Target, an archaeal ArsR family transcriptional regulator: MKKLTVPVLDEKDKEFVETLVNVGLKRNVAKTLVYLANVDETISRDIELGADLRQPEVSIVMRELRDQGWVEEREIKKEGKGRPLKCYKLATSITDIISMLEERKKEEAAVHLENIQKLRNLSDKLK

Starting binder, a 76-residue minibinder: SEELEALVAERLREARERAGRRRRLLTRLFRRQRRNLRARGGSERQAREARRAYQIQMRETQQSLQAALVRIRALQ

This is the structural model for those sequences.
Amino acid sequence: MKKLTVPVLDEKDKEFVETLVNVGLKRNVAKTLVYLANVDETISRDIELGADLRQPEVSIVMRELRDQGWVEEREIKKEGKGRPLKCYKLATSITDIISMLEERKKEEAAVHLENIQKLRNLSDKLK
Amino acid sequence: SEELEALVAERLREARERAGRRRRLLTRLFRRQRRNLRARGGSERQAREARRAYQIQMRETQQSLQAALVRIRALQ
Repeated sequence: MKKLTVPVLDEKDKEFVETLVNVGLKRNVAKTLVYLANVDETISRDIELGADLRQPEVSIVMRELRDQGWVEEREIKKEGKGRPLKCYKLATSITDIISMLEERKKEEAAVHLENIQKLRNLSDKLK
Repeated sequence: SEELEALVAERLREARERAGRRRRLLTRLFRRQRRNLRARGGSERQAREARRAYQIQMRETQQSLQAALVRIRALQ
């Protein structure tokens, strides 16, 4: 089996990352999501290289992604020696993740509009 | 006023629609996760974690909806 090189985020991937950050995601989460969208399955070392993160940062991001249900992990047992290798992939499509972000933004906007109406109500009492 | 009552009604409808869309997205995500775990021979622990995350997110969605309904009704 040929060993694949770890893909590097290209200019379109970088624009995707910046846009995700502008929507409100932490930069390390955004980089990891875009990397994961470019591969089928990966390991932590490849995430470090492909998303340009250090091992502690990968650990934190992967916990956050698991808590949201956006990644799956499985273990691969290595022959002979000890510790299994953990593999990761997206649990859902990037399209579904974008839809979740859209719904979060709609909810935030709705709260802002509620607060604006509350201000109108309060201002009537200032008269 | 009639204007405020119409606004409140519209905001209530929108809050329910947002909660509905979020619930459908969460369910699609969970179904995909469950299907993928079965296909890969995922552990019972992984299956329990996926279900727990889904249940927590669904409960949060319902709680957020109820809080929004209370806030919106209070505008009257």

The binder's two helices lie along a helical stretch of the target from D96 to N121, where M100 sits among charged and polar residues. They also reach a patch formed by target D67 to R74 and K89 to T92. All structures and outcomes here are computed predictions, untested by experiment.

## Design 1: A53->I

Binder A53, in helix 2, only grazes target D67. Does A53->I do anything to binding?

Prediction: Yes, it strengthens it greatly. I53 packs against target G69, although binder N36 loses its hydrogen bond to target E72. The larger side chain probably fills space beside the glycine. This becomes the working design.

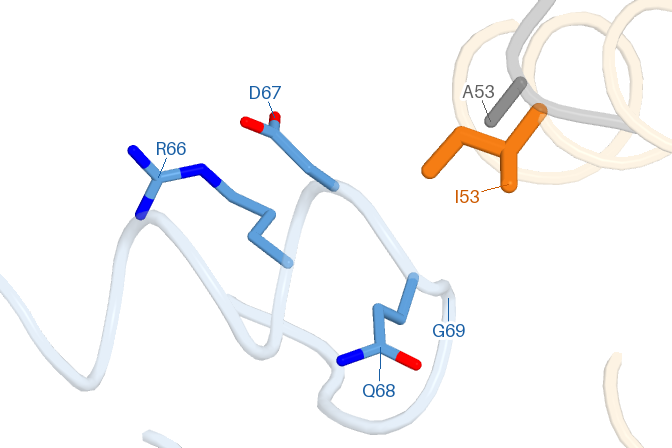
A53->I beside target R66 to G69, with the old side chain gray, the new one orange and target residues blue. The close-ups each come from a single predicted structure, whose polar contacts are dashed; the text follows the consensus of the predictions, so the two can differ.

## Design 2: L29->Y and R40->A

In helix 1, binder L29 packs against target T92, D96 and M100. Binder R40 forms salt bridges with target E41 and E72, near the positive R74 and K89. Do L29->Y and R40->A make a weaker binder?

Prediction: Yes, a weaker binder. Y29 keeps target T92 and M100 but loses D96, and A40 makes no steady contact. Either loss could be responsible, and neither substitution is kept.

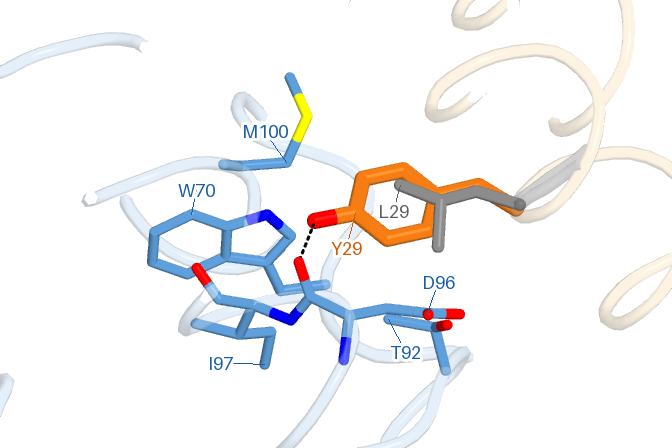
L29->Y among target W70, T92, D96, I97 and M100.

## Design 3: R11->V

Binder R11, in helix 1, has no lasting target contact. True or false: with R11->V, the binder binds less well than the working design?

Prediction: True, far less well. The binder cannot be placed with confidence, so contacts offer no explanation. Valine suits helices poorly and may unsettle this one. R11 stays.

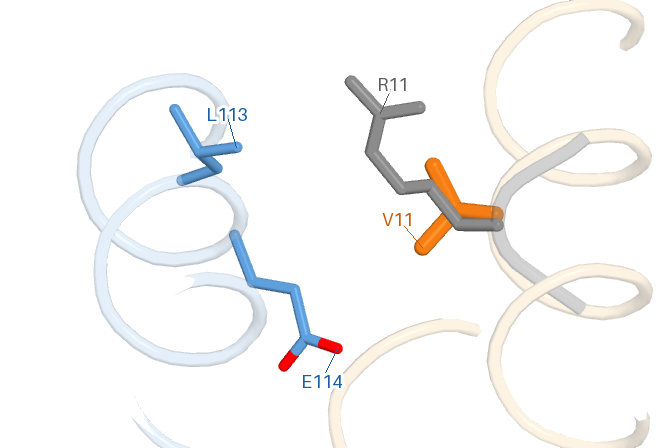
R11->V with target L113 and E114.

## Design 4: R45->P

Binder R45, in helix 2, makes no steady target contact. With R45->P, is binding increased, decreased or unchanged?

Prediction: Essentially unchanged. P45 also stays off the target. Proline often disrupts helices but may be tolerated so near the start of one. It is not carried forward.

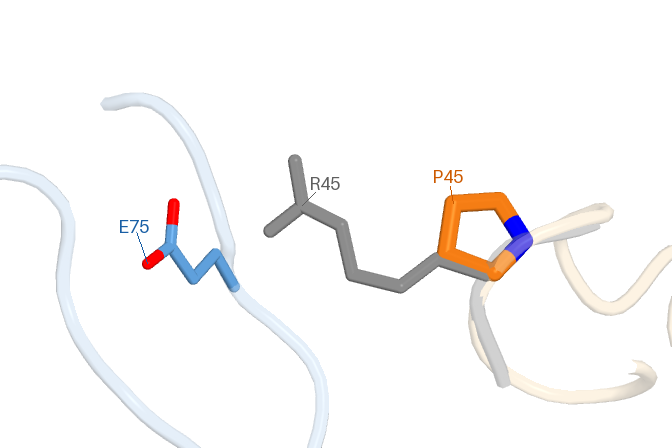
R45->P with target E75.

## Design 5: L4->T and R11->V

In helix 1, binder L4 rests on target Q117, while R11 has no steady partner. Do L4->T and R11->V affect binding at all?

Prediction: Yes, they weaken it greatly. Neither new residue holds a target contact. R11->V is very damaging alone, so the cost of losing the L4 packing is unclear. Both are dropped.

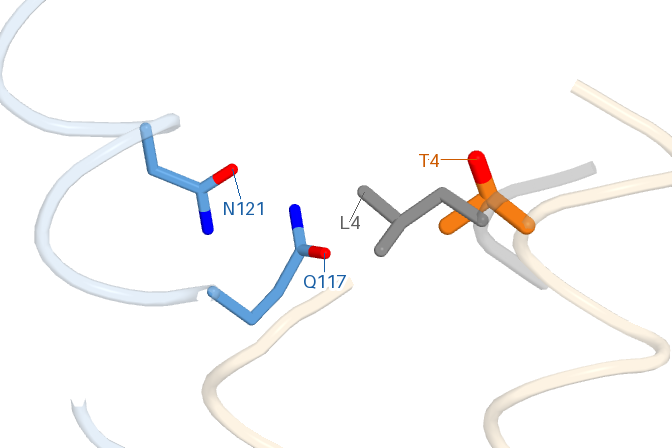
L4->T with target Q117 and N121.

## Design 6: R18->M

Binder R18, in helix 1, lies against target K106. Might R18->M weaken binding?

Prediction: Yes, binding is weaker. M18 packs against target K106 and E107, but the extra contact may not make up for removing a positive charge near acidic E103 and E107. R18 stays.

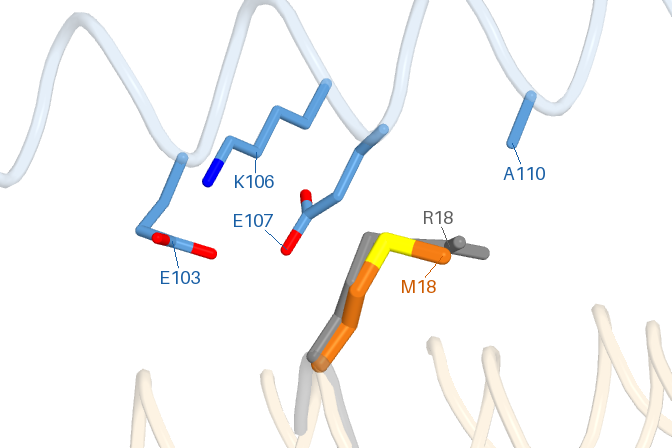
R18->M with target E103, K106, E107 and A110.

## Design 7: Q33->R

Binder Q33, in helix 1, packs against target E72 and A91. True or false: with Q33->R, the binder no longer binds as well as the working design?

Prediction: True, it binds less well. R33 only brushes target G69, V71, E72 and A91, although binder R71 gains a salt bridge to target E107. Arginine may be too long to settle here. Q33 stays.

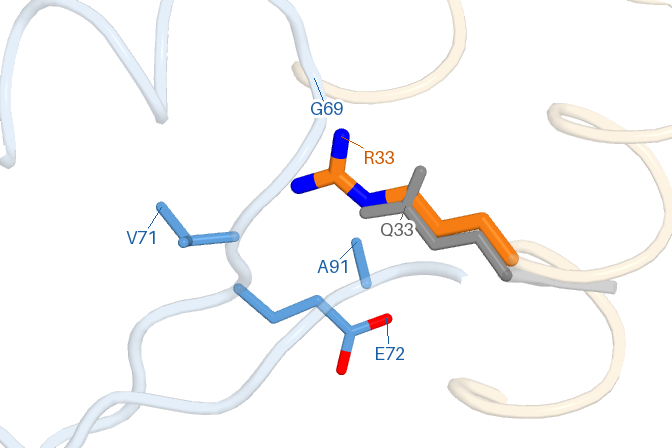
Q33->R with target G69, V71, E72 and A91.

## Design 8: L37->V and Q57->R

Binder L37, in helix 1, grazes target E72, and binder Q57, in helix 2, hydrogen-bonds to the backbone of target Q68. Do L37->V and Q57->R leave binding increased, decreased or unchanged?

Prediction: Decreased. V37 loses touch with the target, and R57 bonds to the backbone of target D67 instead. Binder R18, R32 and N36 gain contacts, while L29 loses target D96. The two effects cannot be separated, and neither substitution is kept.

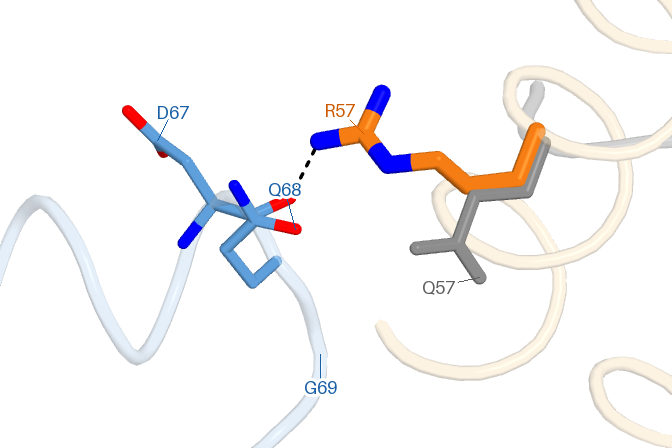
Q57->R with target D67, Q68 and G69.

## Design 9: R71->K

Binder R71, in helix 2, forms a salt bridge with target E114. Does R71->K do anything to binding?

Prediction: Yes, it weakens it sharply, and no reliable binding arrangement emerges. Lysine keeps the charge, so arginine's reach or its broader hydrogen-bonding group may be what matters. R71 stays.

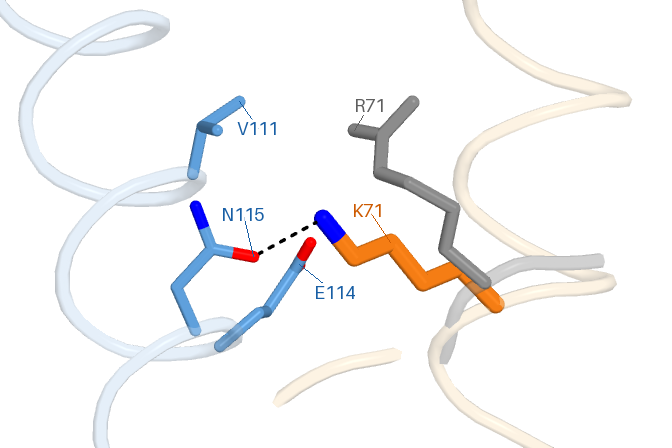
R71->K with target V111, E114 and N115.

## Design 10: L29->I

Binder L29 sits against target T92, D96 and M100. Does L29->I make a weaker binder?

Prediction: Not weaker; much stronger, in fact. I29 touches the same residues, but binder Q33 now hydrogen-bonds to target T92 and the backbones of G69 and A91. Isoleucine's shape may let Q33, a helical turn away, seat better. This seems to outweigh binder L26 losing target M100 and binder R40 losing target E41. I29 joins the working design.

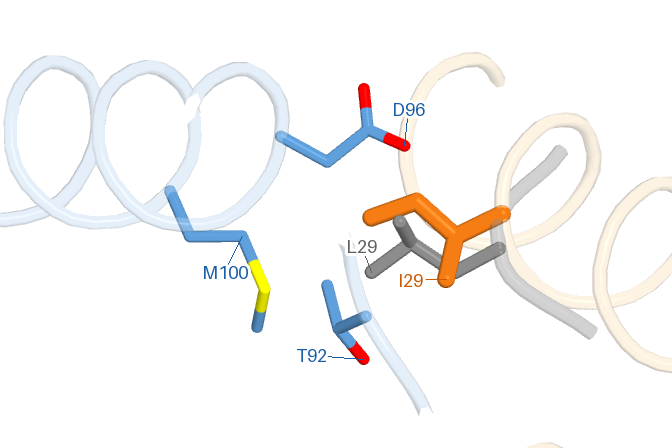
L29->I with target T92, D96 and M100.

## Design 11: I56->R and Q57->Y

In helix 2, binder I56 has no steady target contact, and Q57 bonds to the backbone of target Q68. True or false: with I56->R and Q57->Y, binding falls below that of the working design?

Prediction: False; it binds better now. R56 hydrogen-bonds to the backbone of target D67. Y57 keeps the backbone bond, adds another hydrogen bond to target Q68, and packs against Q68 and M100. Binder R18 also replaces R22 in a salt bridge with target E107. Either substitution could supply the gain, and both are carried forward.

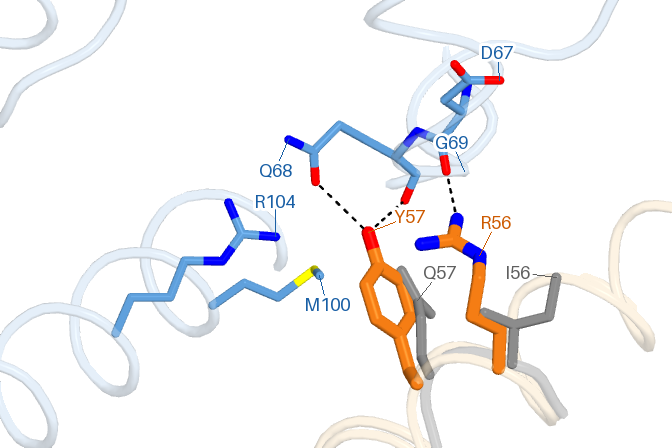
I56->R and Q57->Y with target D67, Q68, G69, M100 and R104.

## Design 12: I29->Y

Binder I29 packs against target T92, D96 and M100. With I29->Y, is binding increased, decreased or unchanged?

Prediction: Greatly decreased. Y29 keeps target T92 and bonds to the G69 backbone, but leaves D96 and M100. Binder Q33 loses its hydrogen bonds, and new contacts from binder R40 and Y57 do not compensate. The bulky ring probably displaces Q33. I29 stays.

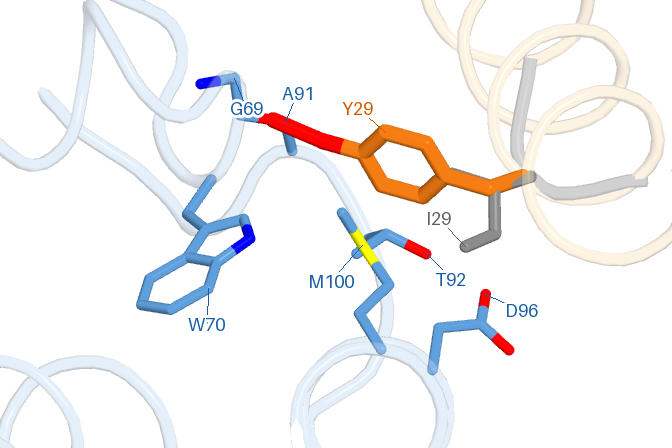
I29->Y with target G69, A91, T92, D96 and M100.

## Design 13: R32->K

Binder R32, in helix 1, forms a salt bridge with target D96. Does R32->K affect binding at all?

Prediction: Not really, it is about neutral. K32 keeps the bridge, suggesting that either positive side chain serves. The working design retains R32.

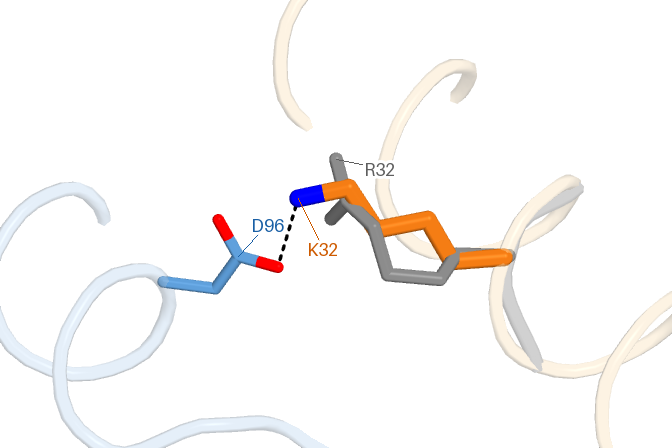
R32->K with target D96.

## Design 14: R21->N

Binder R21, in helix 1, pairs with target E103 but lies near the positive K106. Might R21->N make a weaker binder?

Prediction: Not weaker, just about equivalent. N21 only skims target E103. Losing an attraction and a repulsion together may even out. R21 stays.

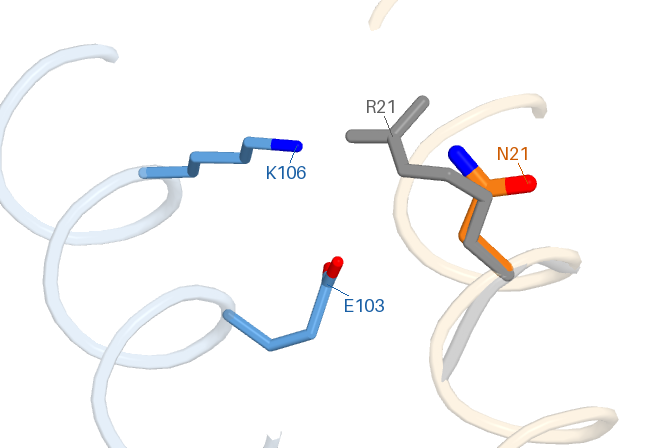
R21->N with target E103 and K106.

## Design 15: Q46->S

Binder Q46, in helix 2, hydrogen-bonds to the backbone of target E73. True or false: with Q46->S, the binder binds less well than the working design?

Prediction: False; it binds about as well. The shorter S46 hardly reaches target E73, so that bond probably contributes little. Q46 stays.

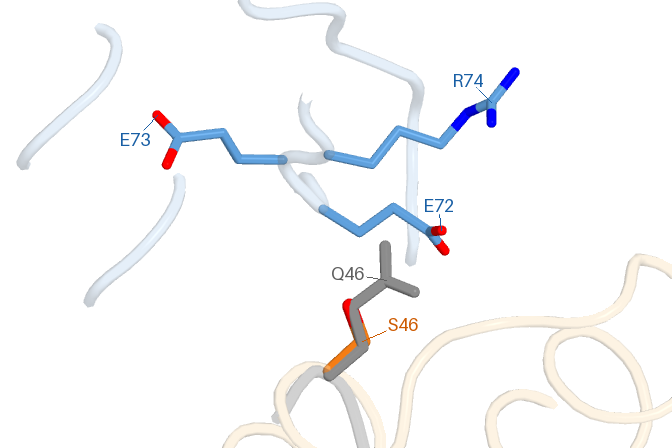
Q46->S with target E72, E73 and R74.

## Design 16: E44->R

Binder E44, in helix 2, has no lasting target contact. Does E44->R leave binding increased, decreased or unchanged?

Prediction: Essentially unchanged. R44 finds no partner either, although binder R40 now lies near the like-charged target R74. Position 44 is probably too remote for its charge to matter. E44 stays.

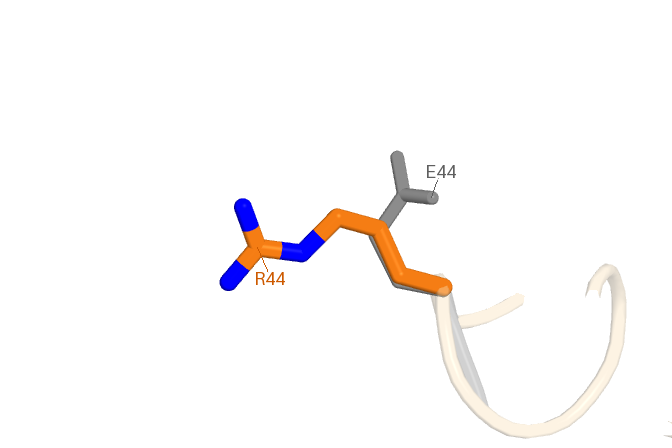
E44->R, with no target residue close enough to draw.

## Design 17: L37->M and Y57->E

Binder L37 grazes target E72, while binder Y57 bonds to target Q68 and packs against Q68 and M100. Do L37->M and Y57->E do anything to binding?

Prediction: Yes, they weaken it. M37 still grazes target E72, but E57 holds no contact, and binder R18 loses its bridge to target E107. Losing the tyrosine is the likelier cause, though it is not tested alone. Neither substitution is kept.

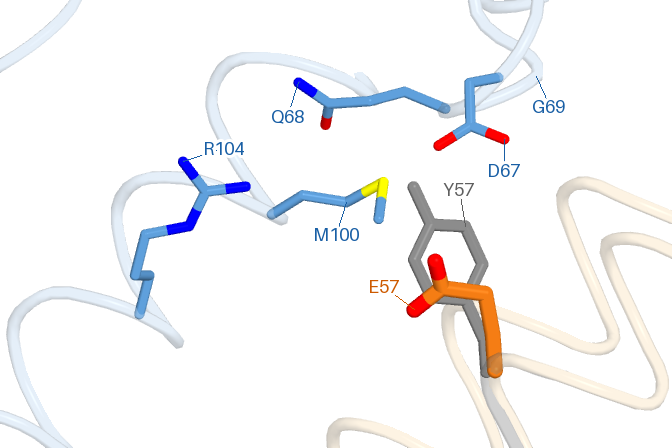
Y57->E with target D67, Q68, G69, M100 and R104.

## What this target wants

The best design carries L29->I, A53->I, I56->R and Q57->Y, and is predicted to bind far better than the start: SEELEALVAERLREARERAGRRRRLLTRIFRRQRRNLRARGGSERQAREARRIYQRYMRETQQSLQAALVRIRALQ

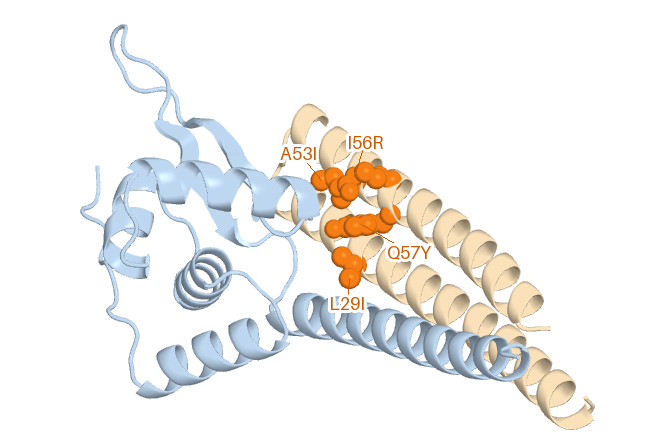
The final complex, with the target pale blue, the binder pale orange and side chains that differ from the start as orange spheres.

The predictions favor isoleucine at binder position 29, against target T92, D96 and M100, with glutamine at 33 supplying hydrogen bonds nearby. On helix 2, they favor isoleucine at 53 over target G69, and the R56 and Y57 pair against target D67, Q68 and M100. Arginine is preferred at binder positions 18 and 71, facing target E107 and E114, and at 11 despite its lack of steady contact.

Binder positions 21, 32, 44, 45 and 46 tolerate the substitutions tried. The predictions argue against tyrosine at 29, valine at 11, methionine at 18, arginine at 33 and lysine at 71, and, less certainly, against a charged side chain at 57.